# Interface mutations in a minibinder against adamalysin-2

The target was adamalysin-2, a snake venom metalloproteinase from *Crotalus adamanteus*.

Target sequence: QQNLPQRYIELVVVADRRVFMKYNSDLNIIRTRVHEIVNIINGFYRSLNIDVSLVNLEIWSGQDPLTIQSSSSNTLNSEGLWREKVLLNKKKKDNAQLLTAIEFKCETLGKAYLNSMCNPRSSVGIVKDHSPINLLVAVTMAHELGHNLGMEHDGKDCLRGASLCIMRPGLTPGRSYEFSDDSMGYYQKFLNQYKPQCILNKP

Starting binder sequence: SDDDDEPGHGFQTFTKKKHKAAIALLAKLQAEYREAVAAGDKKKAEETKELIEITKSMIELYDNR

Computed backbone of the complex, before any changes:
Amino acid sequence: QQNLPQRYIELVVVADRRVFMKYNSDLNIIRTRVHEIVNIINGFYRSLNIDVSLVNLEIWSGQDPLTIQSSSSNTLNSEGLWREKVLLNKKKKDNAQLLTAIEFKCETLGKAYLNSMCNPRSSVGIVKDHSPINLLVAVTMAHELGHNLGMEHDGKDCLRGASLCIMRPGLTPGRSYEFSDDSMGYYQKFLNQYKPQCILNKP
Amino acid sequence: SDDDDEPGHGFQTFTKKKHKAAIALLAKLQAEYREAVAAGDKKKAEETKELIEITKSMIELYDNR
Repeated sequence: QQNLPQRYIELVVVADRRVFMKYNSDLNIIRTRVHEIVNIINGFYRSLNIDVSLVNLEIWSGQDPLTIQSSSSNTLNSEGLWREKVLLNKKKKDNAQLLTAIEFKCETLGKAYLNSMCNPRSSVGIVKDHSPINLLVAVTMAHELGHNLGMEHDGKDCLRGASLCIMRPGLTPGRSYEFSDDSMGYYQKFLNQYKPQCILNKP
Repeated sequence: SDDDDEPGHGFQTFTKKKHKAAIALLAKLQAEYREAVAAGDKKKAEETKELIEITKSMIELYDNR
């Protein structure tokens, strides 16, 4: 541990209509899967002294309220605009992660804004539901949340002991993933520079 | 990608080189699994089987792109 202060992320996960249809409209399967994914993410973030809690799972069984496209940049922008509008009508949430079954262009599994945690419009990420293996989707979502917390990419061959580094630019097969010292440093810099207030309070 | 200005903030699946390496890794893991089963090393067999499933899933992701 790098003497990082205790912080708390109240996470919203949104499963789009494509995910709803992918799992044959079975809400219990989706809920179980998302809870396990967030539990794994919370485990990754323990080394940063961050408690990640799933505070809402929104499943879109009808028409998606935002445009989801094969362009990851356009989809991320649409999610940000949608989140900002939702916040005008509801209590503040720290971050929203979109889980979608769309095939993004350019082999993309996820995308997020950098240094954006707590921002009404940009505290968002998008994640493709790309694997039946919860660990792999959890690594992807943890990676995007890491960008929101100021983490830039590690090198493509980064290791932390026997573990693969979560902030590598691409997903590599493994059983164990951890944040690198560089990731911890980026996060510390983000805390000092941006002072995100929404993650101070215990849920 | 023609509509994505920031690929460095994207998270990617395999390159072609990594895909080839993953296929080779799968072959090694399958051999290690057989050896672990033959030796009665249940913990090693379980760990190797998990990594086989992960590796297969990522190879399939590239193949289905």

All structures and outcomes here were computed, with a model's assessment of each interface standing in for an assay.

## The N-terminal loop, the strand and the second helix

The first variant combined E6Y and Q12T and scored level with the starting design, which remained the reference. Binder Glu6 had only grazed target Lys111, while Gln12, in the binder's strand, had hydrogen-bonded to target Thr108 and paired its backbone with target Pro169 and Leu171. Threonine could in principle keep that pairing, but the variant's pose was too uncertain to tell.

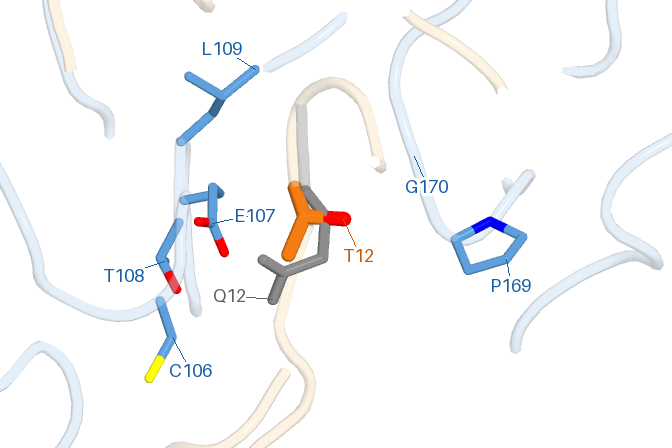
Q12T is shown with the old side chain in gray, the new in orange, and target residues including Thr108 and Pro169 in blue. These views use one predicted model apiece and draw its polar contacts as dashes; the text follows the consensus of the predictions, so the two can differ.

S1I with E6Q left predicted affinity essentially unchanged. Binder Ser1 had no stable partner and Glu6 was marginal, which may explain the indifference, although the new complex was not modelled reliably.

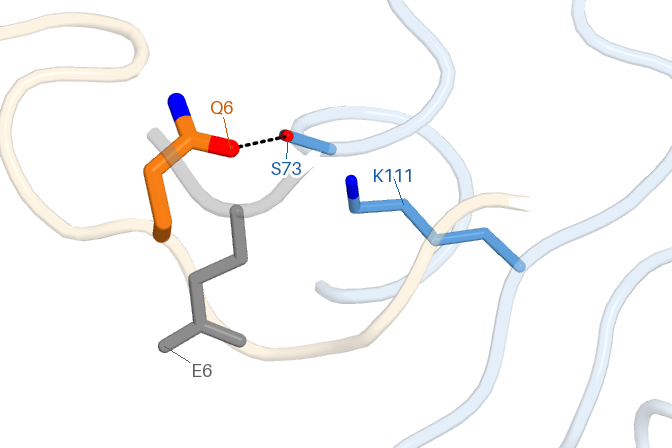
E6Q is shown near target Ser73 and Lys111, with the old binder laid onto the new pose.

The variant carrying S57Y and R65K scored below the reference. Ser57, in the binder's second helix, had hydrogen-bonded to target Ser131, and binder Arg65 had formed a salt bridge with target Glu107. Tyrosine's bulk or lysine's shorter reach might have disturbed these contacts, but no dependable pose distinguished the possibilities.

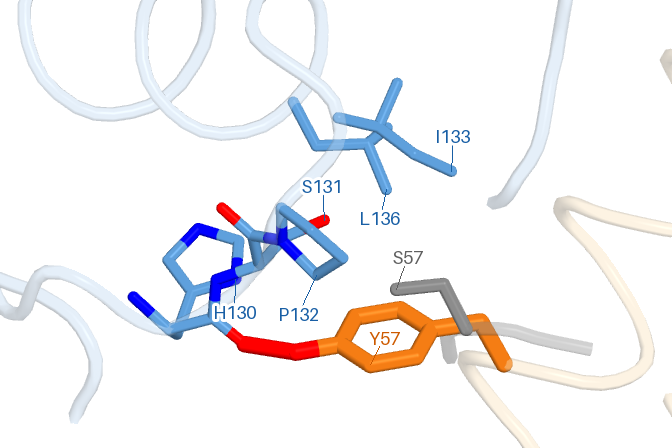
S57Y is shown with target His130, Ser131 and Ile133.

When T13N accompanied S57Y, predicted affinity fell. Binder Thr13 had paired its backbone with target Glu107 and rested against target Leu109. Asparagine generally suits a strand less well than branched threonine, but the pose was uncertain, and Tyr57 could have contributed to both this loss and the last.

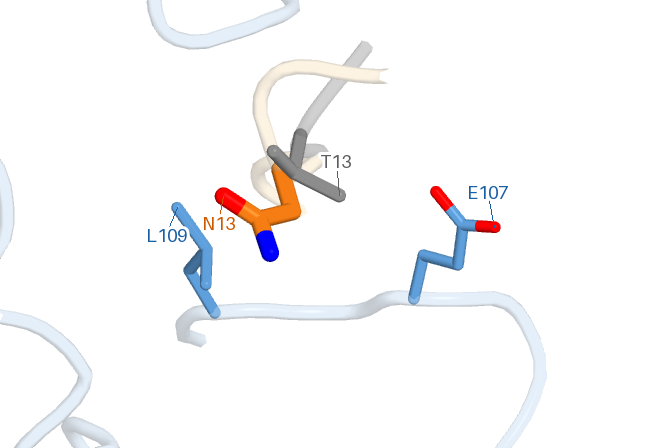
T13N is shown beside target Glu107 and Leu109.

H9K with L51Q came out behind in the prediction. Binder His9 had lain against target Leu114, its backbone bonded to target His147, while binder Leu51 had packed against target Gly174 and Arg175. More polar, flexible side chains may have served this packing poorly, though the variant could not be placed reliably.

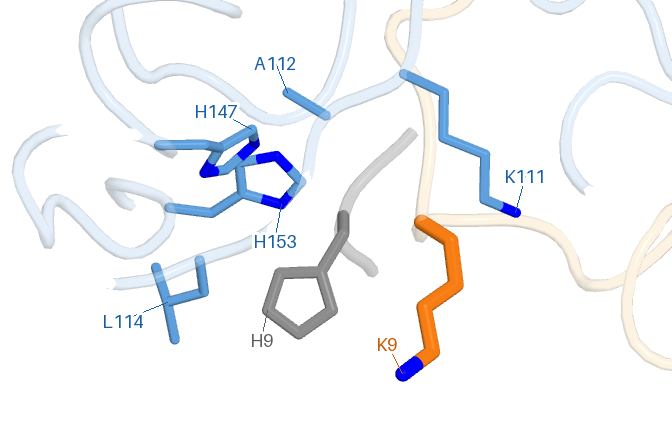
H9K is shown among target Leu114, His147 and His153.

With S1N, H9L and L61Q together, predicted affinity rose sharply. Binder Leu9 packed against target Leu114 and His147, replacing the earlier hydrogen bond, and binder Phe11 gained packing with target Leu109. Binder Gln61 met target His130 as leucine had, and Asn1 remained unengaged. A better nonpolar fit at position 9 was a plausible cause, though not an isolated one. This variant became the reference.

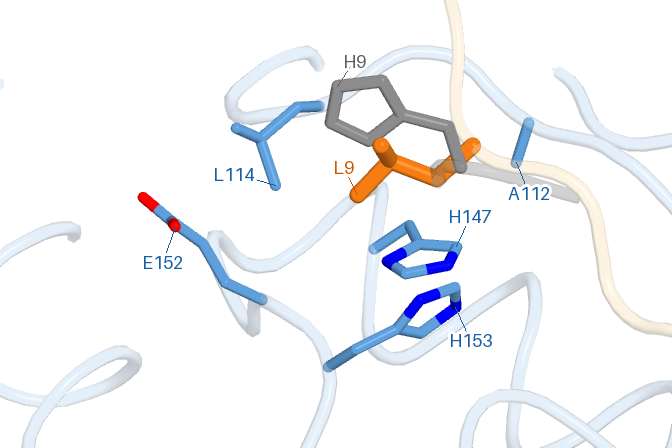
H9L is shown with target Ala112, Leu114 and His147.

## The strand and the loop leading into it

The predicted effect of N1S, Q12F and E32Q was slightly negative. Binder Phe12 kept the backbone pairing with target Pro169 and Leu171, but exchanged glutamine's hydrogen bond to the target Cys106 backbone for packing against target Thr108. That lost bond may have mattered, as may binder Leu9's lost contact with target His147. Binder residues 1 and 32 made little or no contact.

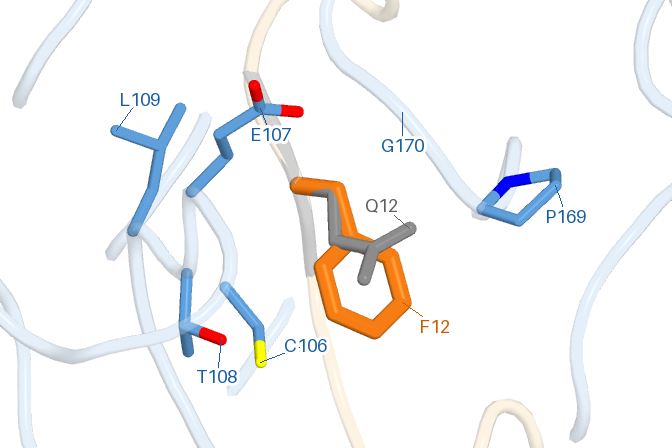
Q12F is shown near target Cys106, Thr108 and Pro169.

A variant with L9H, Q12F and E53D was predicted to bind far more weakly, and its pose was unresolved. Binder Glu53 had only brushed target Ile133, so losing Leu9's packing and Gln12's side-chain hydrogen bond seemed the likelier explanation.

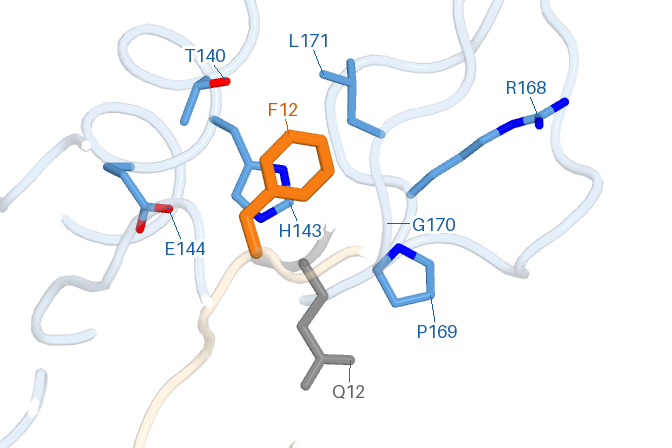
Q12F is shown with target Thr140, His143 and Leu171.

L9H and Q12F alone also scored far below the reference, so the loss did not require E53D. No trustworthy pose emerged. Because the earlier variant with Phe12 and Leu9 had slipped only slightly, the comparison pointed to binder Leu9 as an important support.

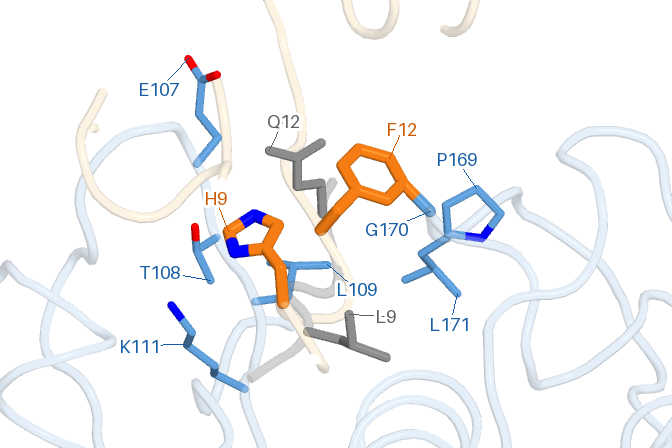
Q12F and L9H are shown with target Thr108, Lys111 and Pro169.

Under the reversions L9H and Q61L, predicted affinity fell steeply. Binder His9 paired with the target Ala112 backbone and touched target Leu114, His147 and His153. Binder Leu61 reached target Leu109, while binder Phe11 lost its packing there. These mostly added contacts did not readily explain the fall, but Asn1 alone evidently could not sustain the earlier gain.

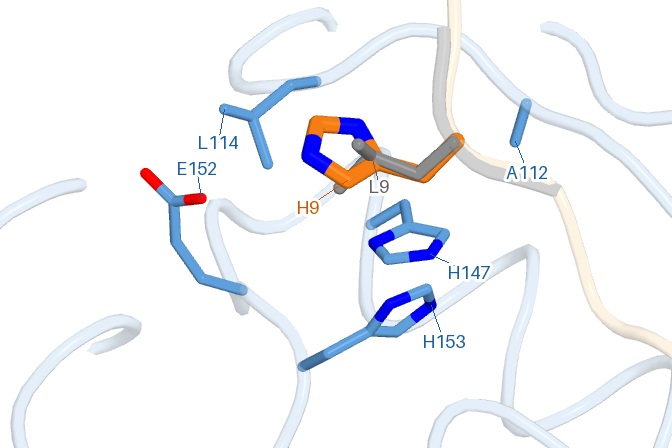
L9H is shown beside target Ala112, Leu114, His147 and His153.

L9K with G10Q came out far behind in the prediction. Lysine put a charge where binder Leu9 had met target Leu114 and His147, and glutamine added bulk where binder Gly10 had allowed a flexible backbone. Either could have been responsible, and the pose was too doubtful to decide.

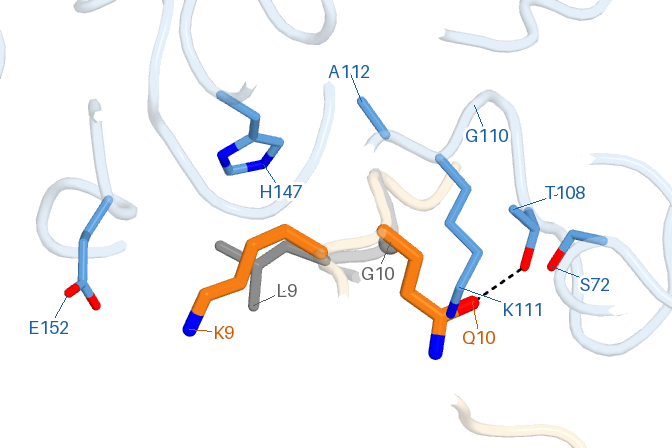
L9K and G10Q are shown with target Lys111, Ala112 and His147.

## The second helix and the target's Pro173–Arg175 loop

The variant with E47R and T55Y was predicted to bind more tightly and became the reference. Binder Arg47 still packed against target Arg175, despite bringing like charges together, and binder Tyr55 took over threonine's contact with target Pro173. Aromatic rings often stack well on proline, which may have outweighed the repulsion and binder Met58's lost contact with target Thr172. Neither mutation was tested alone.

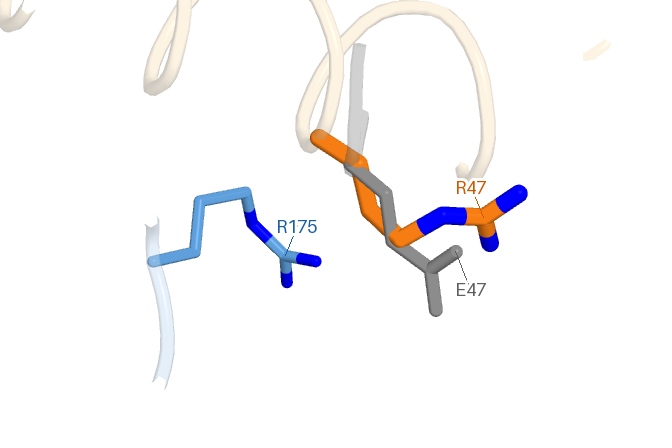
E47R is shown next to target Arg175.

Combining Q12F with the reversions R47E and Y55T had a negative predicted effect. Binder Phe12 again gave up the hydrogen bond to target Cys106. The restored residues kept their packing partners, but binder Ser57 and Gln61 lost contacts with target Ser131 and His130, respectively. The cost could not be apportioned between strand and helix.

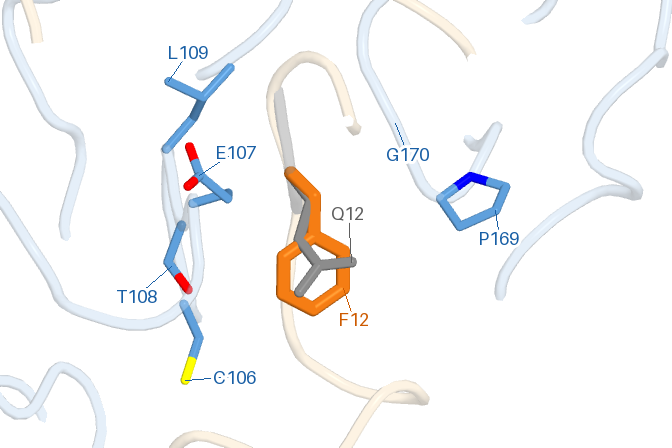
Q12F is shown beside target Cys106, Glu107 and Thr108.

## The strand and the cleft around target His143

With L9D and F11T, predicted affinity rose, and both mutations were carried into the reference. Binder Phe11 had filled a site lined by target Thr140, His143 and Leu171. Binder Thr11 instead lay against target Lys111, with backbone hydrogen bonds to target His143 and His153, while binder Asp9 scarcely reached the target.

The strand had shifted by one residue. Binder Gln12 inherited Phe11's site and its pairing with target Leu109 and Gly110, while binder Thr13 now paired with target Pro169 and Leu171. Hydrogen bonds from Gln12 to target Thr140 and His143 may have favored this arrangement, and the shift could explain why Leu9 had become dispensable.

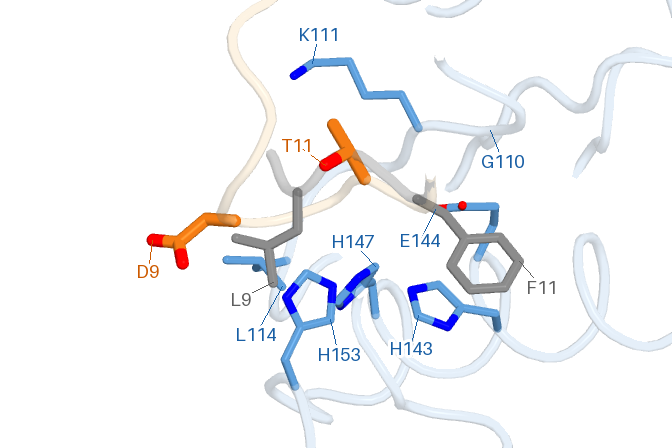
F11T and L9D are shown with target Lys111, His143, His147 and His153.

D5Q with G10Q scored far below the new reference. Binder Asp5 had hydrogen-bonded to target Ser72, and binder Gly10 had paired with the target Ala112 backbone. Both variants containing G10Q fared badly and lacked a reliable pose, suggesting a need for glycine, although each carried another mutation.

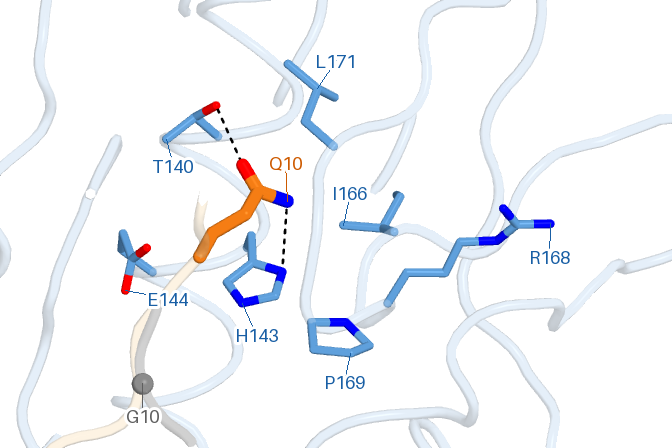
G10Q is shown near target Thr140, His143 and Glu144, with the old binder laid onto the new pose.

The predicted effect of D5H and T11Q was strongly negative. They replaced the binder aspartate bonded to target Ser72 and the compact threonine beside target Lys111. A longer residue at position 11 might have unsettled the strand's alignment, but the structure was too uncertain to show this.

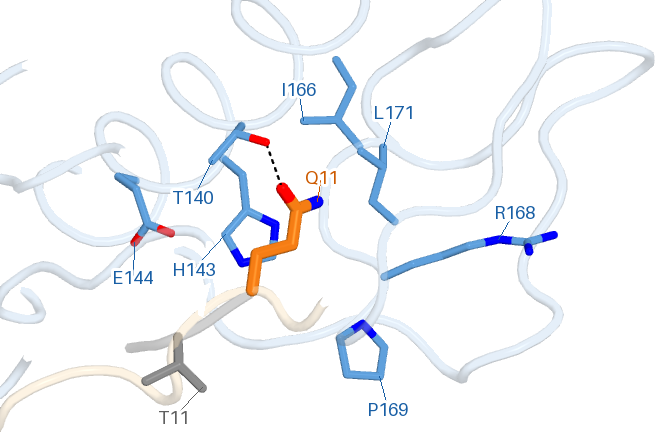
T11Q is shown among target Thr140, His143 and Pro169.

A variant bearing Q12L, T13F and K18N was predicted to bind much more weakly. Leucine could not reproduce binder Gln12's side-chain hydrogen bonds, phenylalanine added bulk where binder Thr13 had met target Glu107, and asparagine lacked the reach of binder Lys18, which had bonded to target Thr172. Without a credible pose, each remained a possible cause.

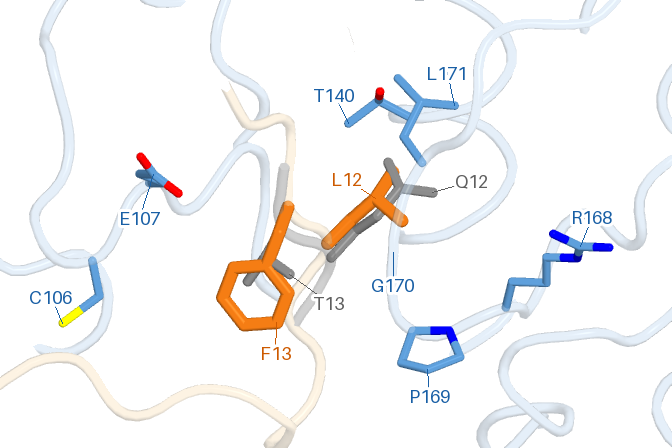
Q12L and T13F are shown with target Glu107, Thr140 and Leu171.

T11G with T13Q probably came out behind in the prediction and was not retained. Binder Gly11 and Gln13 preserved the backbone bonds at their positions and added bonds to target His147 and Cys106, respectively. However, binder Gly10 lost its pairing with target Ala112, and binder Gln12 lost its packing against target Thr140 and its bond to target His143. The local gains seemed to come at their neighbors' expense.

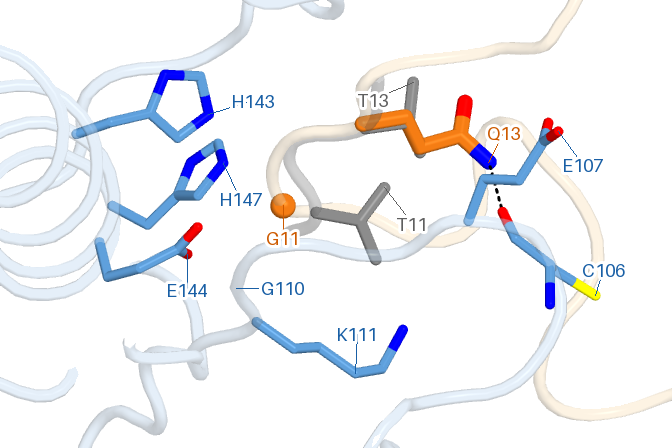
T13Q and T11G are shown with target Cys106, Glu107, His143 and His147.

## The interface as a whole

The best design was the reference established by L9D and F11T. It differed from the start by S1N, H9D, F11T, E47R, T55Y and L61Q, and was predicted to bind far more tightly, with a confidently modelled interface.

Final binder sequence: NDDDDEPGDGTQTFTKKKHKAAIALLAKLQAEYREAVAAGDKKKAERTKELIEIYKSMIEQYDNR

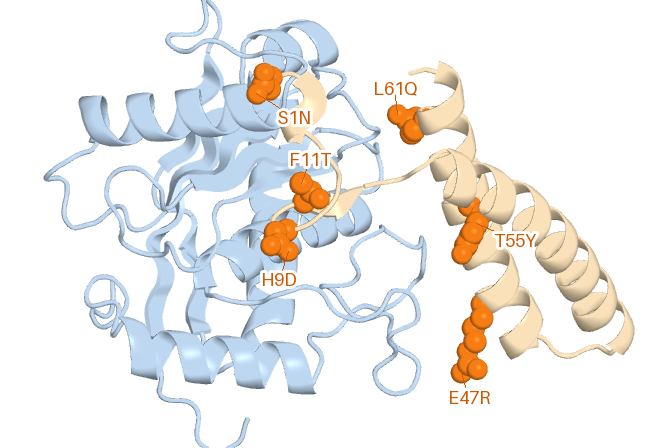
The final complex is shown with the target in pale blue, the binder in pale orange and the side chains that differ from the start as orange spheres.

The predictions favored a binder whose residues 10–14 paired their backbone with the target's Glu107–Ala112 segment on one side and Pro169 and Leu171 on the other. The preferred arrangement had glycine at 10, compact threonines at 11 and 13, glutamine at 12 bonding to target Thr140 and His143, and phenylalanine at 14 against target Leu109 and Pro173. Leucine at 9 appeared useful only before the strand shifted.

On the second helix, the favored design placed nonpolar Leu51, Ile54 and Met58 and aromatic Tyr55 across the target surface formed by Ile133, Leu136 and Leu171–Arg175. Tyr55 also hydrogen-bonded to the target Pro173 backbone, while binder Glu50 and Arg65 formed salt bridges with target Arg175 and Glu103, respectively.

Although mutations were always tested in combination, the predictions argued against histidine or lysine at binder position 9 in the original alignment, glutamine at 10, hydrophobic replacements for Gln12, substitutions for the strand threonines, and tyrosine at 57. They favored preserving the strand's hydrogen-bond network over adding contacts that disturbed it.